Client: Which surface of the target does my nanobody cover? The target is a DUF2513 domain-containing protein from Hyphomicrobiales.

Target sequence: MSTMDYHYQTMGRILSYLVEAGLSRVDFGGGDAMDIMTHRIGDEDDVLKTFADVLHWLNDEGLIRVRSIQEFDGGYAFNGVQLTSKGIAIIQAKPKDPELGESIEKKLAEPGDTDAAIYTKIGAFVGGAIAAGIQTLAG

Starting nanobody: QVQLQESGGGLVQPGGSLRLSCAASGFTFSTYSMRWYRQAPGEEREFVAFITSKGDRTNYADSVKGRFTISRDNGKNTLYLQMNSLKPEDTAVYFCVAMDKYGRSSWGQGTQVTVSS

In silico complex, binder last:
């Protein structure tokens, strides 16, 4: 699995929590990364770093907002994380991949466990939507 | 204050089995993800096994996969490592590790496992 695929899977897993929360704010700490991610074996620091990097990227790209970020030796917390209107628009858009169904939002709301490959496809869709369409959508 | 006490280490022949226990106190055990690490003389600490706070997912280092089983009993505040088919390269001090909600780890003192003929 490539580094970008791992980051995409991480993004999909984070979005699952945000879709479940709707507009409610969610707190993510480094400890949550261990429960949320399927990590590369034996690399706890990489899991913690990747989780934070993806949250920062989503924030910098304007898909989420964060009330506060605390970073300290050995740990972090992203407090009050919430999808923005841009984030909502992307998760409600119809993806081309038929495995993702009518929208990312509806796909993540389905009962049962979501496959790791589906999380990766979700992250790839989100990344692609930002790269291809943000200037067009913002018009 | 997080307190972690490992036990169950000892001397065992190749192919043998040991069960390590880690008694936890001073925190709400059921909300923490848990790990086993090991360290052989002159080497860096090595990841062995991971279990989520609820116990519903586990991961293992490739070197122990299929031979070691991590488990937890949240009612007894105890983490376990069942080690089967032990090899000389499994010789190390084994550490119980608890991770808080921020990602900060607390380590036990370790228990020695020696696999030798």

Consultant: It covers a helical stretch bearing the target's G31, M34 and D35, the acidic E44, and strand residues F72 and A77. Numbering is sequential along each chain, with no antibody scheme. All structures and effects here come from computational prediction, and nothing is measured in a lab.

Client: What does N59K/K101L/R104K do, across CDR2 and CDR3?

Consultant: It is predicted to impair binding severely, so the starting design remains the parent sequence. Originally, K101 makes backbone hydrogen bonds with the target's G30 and G31, R104 lies against its F72 and G74, and N59 hardly reaches it. The mutant has no reliable pose, leaving the cause unclear.

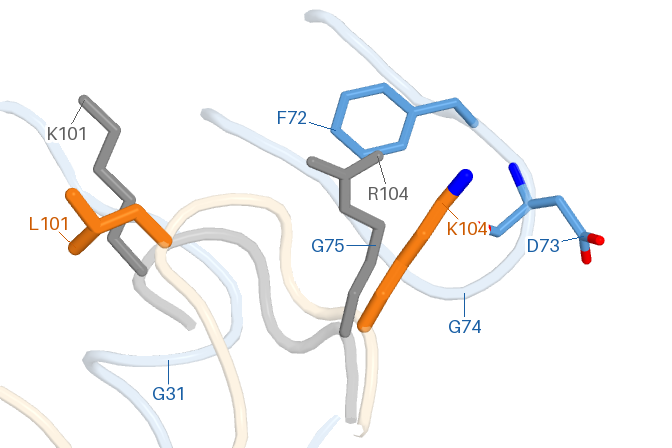
K101L/R104K overlaid on the parent pose near the target's G31 and F72, with old side chains gray, new ones orange and target residues blue. The close-ups each come from a single predicted structure, whose polar contacts are dashed; the text goes by what most predictions agree on, which may be fewer bonds.

Client: And Y102W/S105K, in CDR3?

Consultant: This mutant is expected to be a stronger binder and becomes the parent sequence. Like tyrosine, W102 makes backbone hydrogen bonds with the target's G30 and Y76 and rests on F72 and A77, but its larger ring also covers G29. K105 forms a salt bridge with the target's E44, where serine had no lasting contact. Either substitution could account for the gain.

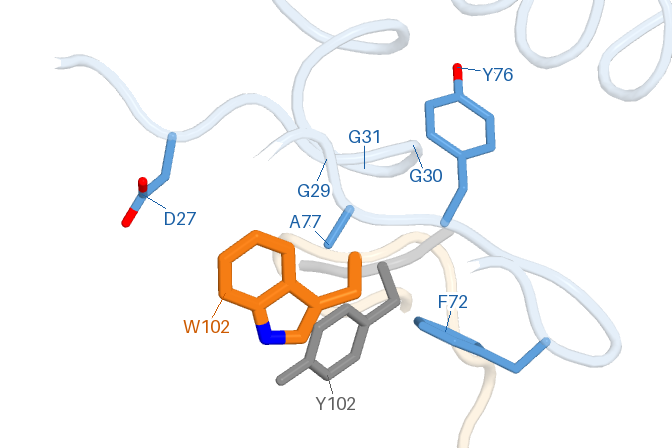
Y102W beside the target's G29, F72 and A77.

Client: What about Y32H/S33P/R104T, in CDR1 and CDR3?

Consultant: The combination is predicted to improve binding, and all three substitutions carry forward. P33 settles against the target's M34 and D35, which serine only grazed, and its rigid ring may steady the loop. Neither residue at binder position 32 makes steady contact, and T104 largely gives up arginine's contact with the target's F72. Proline is a plausible contributor, but its effect is not isolated.

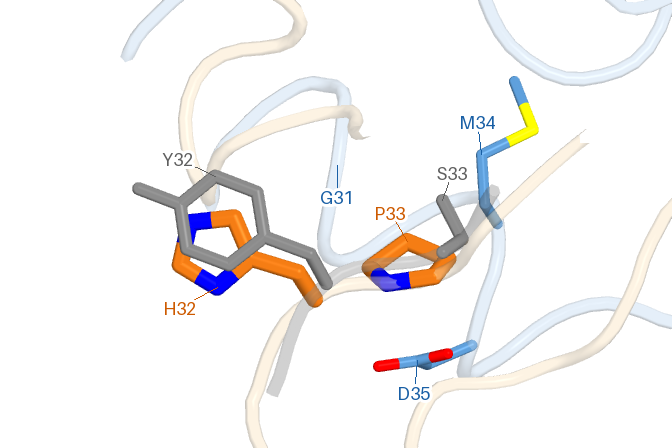
S33P/Y32H near the target's G31, M34 and D35.

Client: How does T31L/T52L fare, in CDR1 and CDR2?

Consultant: It is predicted to be highly damaging and is dropped. Both threonines only brush the target around D35. Leucine adds bulk and removes a hydroxyl beside that charged residue, which may suit it poorly, but no dependable pose supports an explanation.

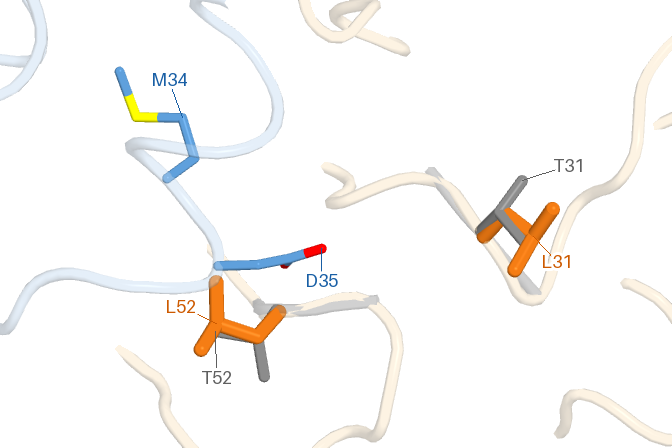
T52L/T31L superimposed on the parent pose by the target's M34 and D35.

Client: What happens with R35Y, in CDR1?

Consultant: It is predicted to boost binding greatly, giving a new parent sequence. Arginine lay against the target's M34 and E44 and formed a salt bridge with the latter. Tyrosine packs against E44 and hydrogen-bonds to it, while the framework's Y37 loses its own bond there. Since the binder's K105 already pairs with that charge, a rigid, neutral donor may fit better than another cation.

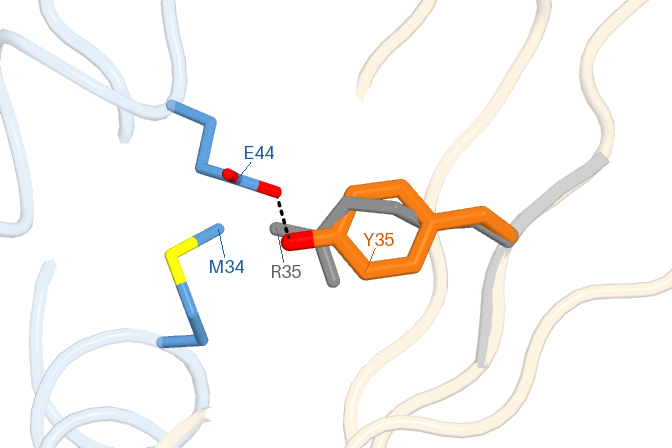
R35Y with the target's M34 and E44.

Client: And P33V/M99F/G103R, in CDR1 and CDR3?

Consultant: The mutant is expected to be a far weaker binder and is discarded. In the parent sequence, P33 and M99 both lean on the target's M34, while G103 skims target glycines, including G30 and G74. Phenylalanine or arginine could crowd this close approach, although the mutant gives no trustworthy pose.

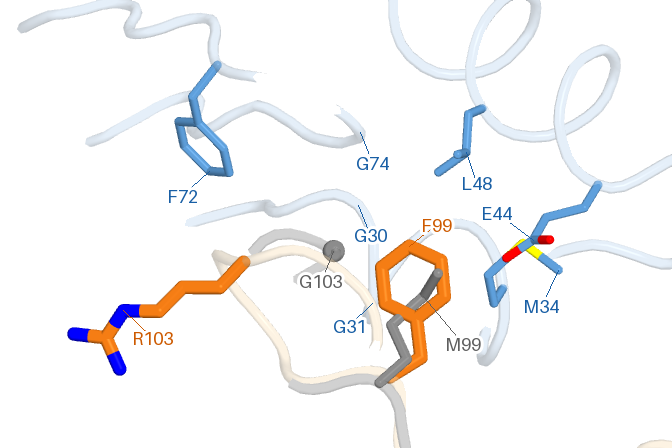
M99F/G103R near the target's G31, M34 and G74.

Client: What about T52I/W102H, in CDR2 and CDR3?

Consultant: That pair is computed to be unfavorable, so the parent sequence stays. I52 presses on the target's D35, which threonine scarcely touched. H102 keeps the backbone bonds and the contact with the target's F72, but loses tryptophan's reach to D27, G29 and A77. The smaller ring may cover the strands too sparsely, or isoleucine may be unwelcome beside a carboxylate.

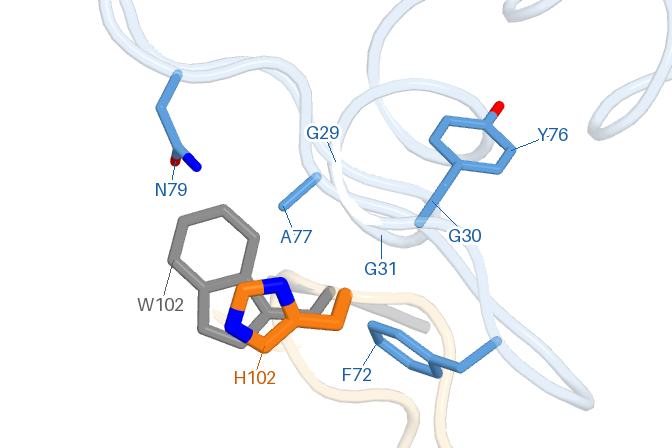
W102H facing the target's G29, F72 and A77.

Client: How does F50L/K105N compare, in CDR2 and CDR3?

Consultant: Binding is predicted to diminish sharply, and neither substitution is kept. The pose shifts, with L50 meeting the target's T38 and R40 instead of phenylalanine's partners, M34 and H39. N105 lies against the target's I41 and cannot form a salt bridge with E44, which also loses its hydrogen bond to the binder's Y35. The ring and the charge may both help hold the original placement.

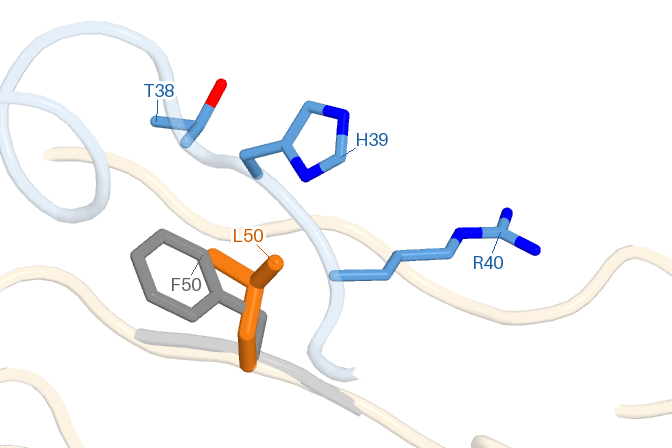
F50L by the target's T38, H39 and R40, with the old binder laid onto the new pose.

Client: And P33R/W102T/G103Q, in CDR1 and CDR3?

Consultant: This is computed to be strongly unfavorable and is set aside. It removes proline from the target's M34 and D35, takes the large ring off its strands, and adds a side chain beside its glycines. Any of these could matter, and no convincing pose emerges to separate them.

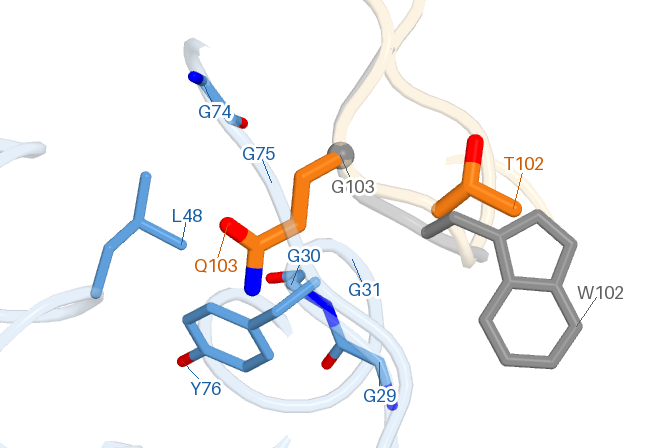
W102T/G103Q placed on the parent pose near the target's G29, G30 and G74.

Client: What does T52S/K101R/W102Y do, in CDR2 and CDR3?

Consultant: It is predicted to impair binding heavily, leaving the parent sequence unchanged. By now K101 hydrogen-bonds to the backbone of the target's D27 and forms a salt bridge with D32. Arginine keeps only the backbone bonds to G30 and G31, suggesting that charge alone is not enough. Y102 loses the target's D27 and G29 while gaining packing on Y76, and S52, like threonine, makes little contact.

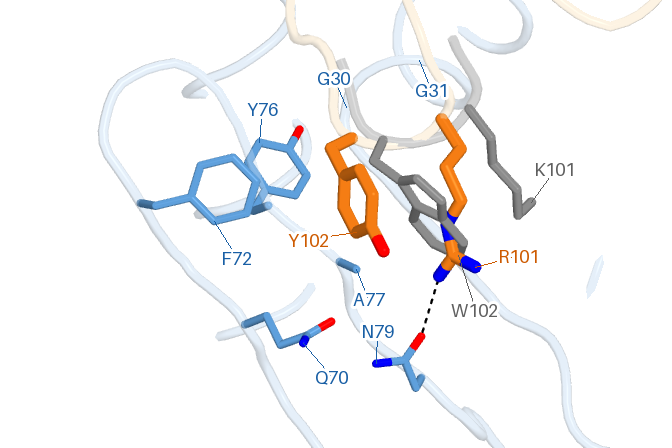
W102Y/K101R near the target's G30, G31, F72 and Y76.

Client: What about F50Y/N59Y/D100E, in CDR2 and CDR3?

Consultant: Expect a much weaker binder, which is not carried forward. Y50 keeps the target's M34 but loses H39. Y59 hydrogen-bonds to that histidine's backbone and trades asparagine's G42 contact for T38, while E100 stays peripheral, like aspartate. W102 loses its backbone bond to the target's G30, so the new contacts may come at the expense of CDR3's fit.

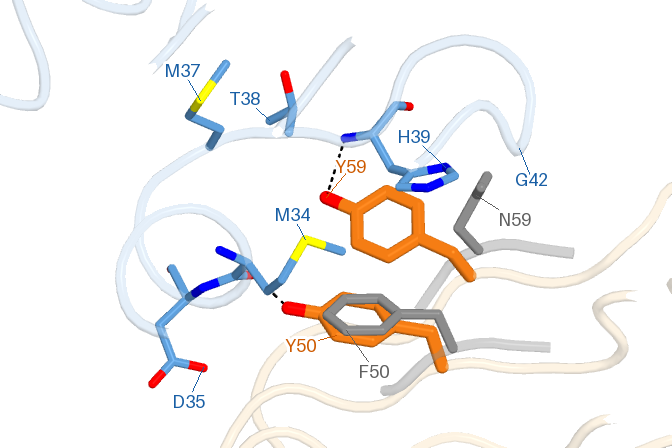
N59Y/F50Y beside the target's M34, T38 and H39.

Client: And F50V/S53E/M99I, in the same loops?

Consultant: The set is predicted to be very damaging and is rejected. F50 and M99 both contact the target's M34, which shorter, branched side chains may struggle to reach. S53 hydrogen-bonds to the target's D35, where glutamate would bring a like charge. These remain inferences, since the mutant lacks a credible pose.

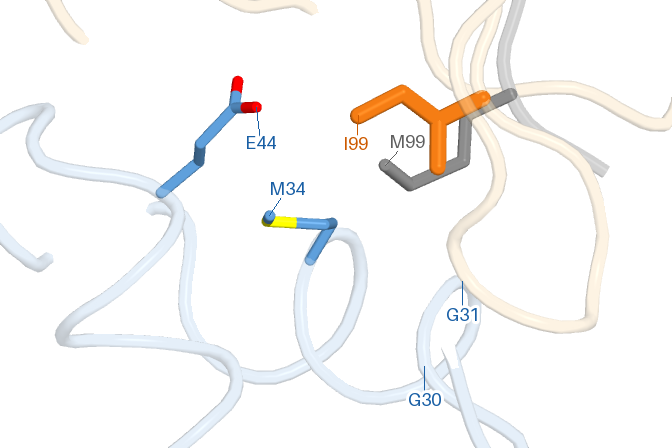
M99I near the target's G31, M34 and E44.

Client: How does R57G/W102Y fare, in CDR2 and CDR3?

Consultant: It is predicted to diminish binding, so the parent sequence holds. Glycine cannot supply arginine's hydrogen bond to the backbone of the target's D35. Y102 retains the target's F72 and A77 but again misses D27 and G29. Both losses could contribute.

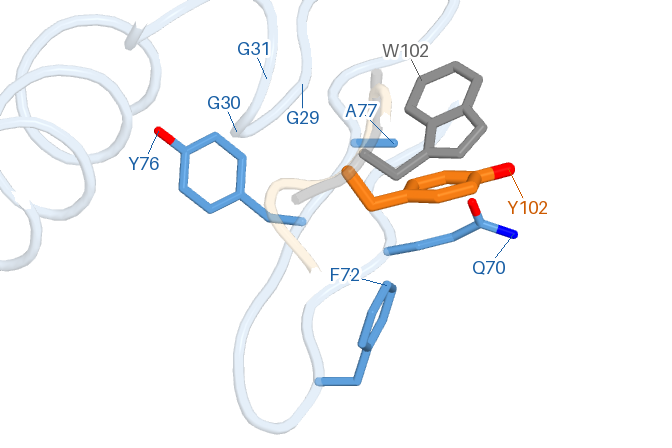
W102Y alongside the target's G29, F72 and A77.

Client: What about P33D/D100N/K105R, in CDR1 and CDR3?

Consultant: The result is computed to be markedly unfavorable, and it is not adopted. D33 replaces proline's packing with a negative charge near the target's D35, which loses its bonds to the binder's S53, plausibly through repulsion. R105 pairs with the target's D45 instead of E44, and the binder's Y35 loses its E44 bond. N100, like aspartate, barely reaches the target.

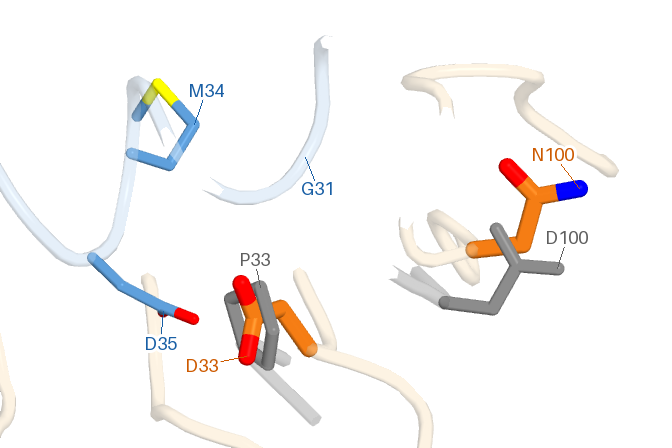
P33D/D100N near the target's G31, M34 and D35.

Client: And P33K/D100N, in those loops?

Consultant: This mutant is expected to be a weaker binder and is not kept. K33 forms a salt bridge with the target's D35 and a hydrogen bond to the backbone of G31, while N100 remains marginal. However, proline's M34 contact disappears, and the binder's F50 and N59 let go of the target's H39. Complementary charge may not make up for that packing, though D100N could also matter.

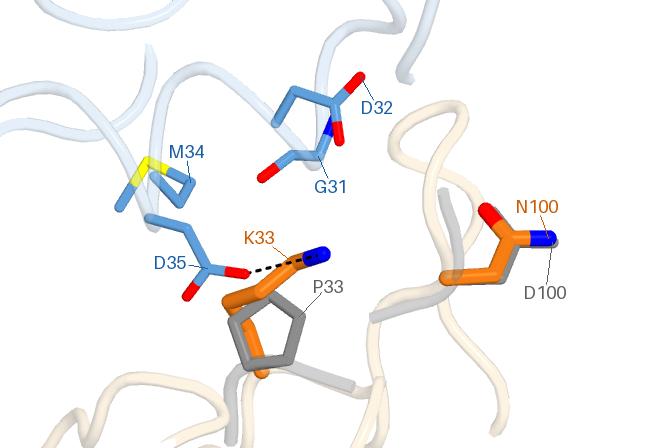
P33K/D100N by the target's G31, D32, M34 and D35.

Client: Which design comes out best overall?

Consultant: The one carrying Y32H/S33P/R35Y/Y102W/R104T/S105K. It has a confidently modelled interface and is expected to be a far stronger binder than the starting nanobody.

Final sequence: QVQLQESGGGLVQPGGSLRLSCAASGFTFSTHPMYWYRQAPGEEREFVAFITSKGDRTNYADSVKGRFTISRDNGKNTLYLQMNSLKPEDTAVYFCVAMDKWGTKSWGQGTQVTVSS

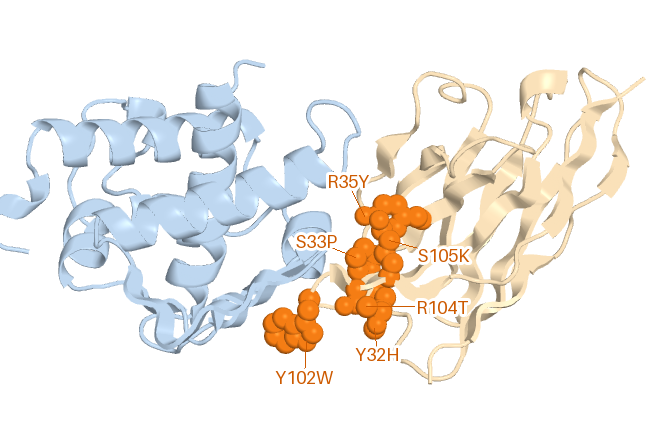
The final complex, with the target pale blue, the binder pale orange and side chains that differ from the start as orange spheres.

Client: So what does this target want from a binder?

Consultant: The predictions favor tryptophan at binder position 102, spread over the target's G29, F72 and A77, with K101 reaching its D27 and D32. The target's E44 suits tyrosine at binder position 35 together with lysine at 105. The binder's P33, F50 and M99 supply nonpolar packing around the target's M34, while S53 and R57 hydrogen-bond to the target's D35.

They disfavor acidic residues facing that aspartate, smaller side chains at binder positions 50 and 102, added bulk at 52 or 103, and even lysine-to-arginine swaps at 101 and 105. Only R35Y is isolated, so the other preferences are inferred from combined substitutions.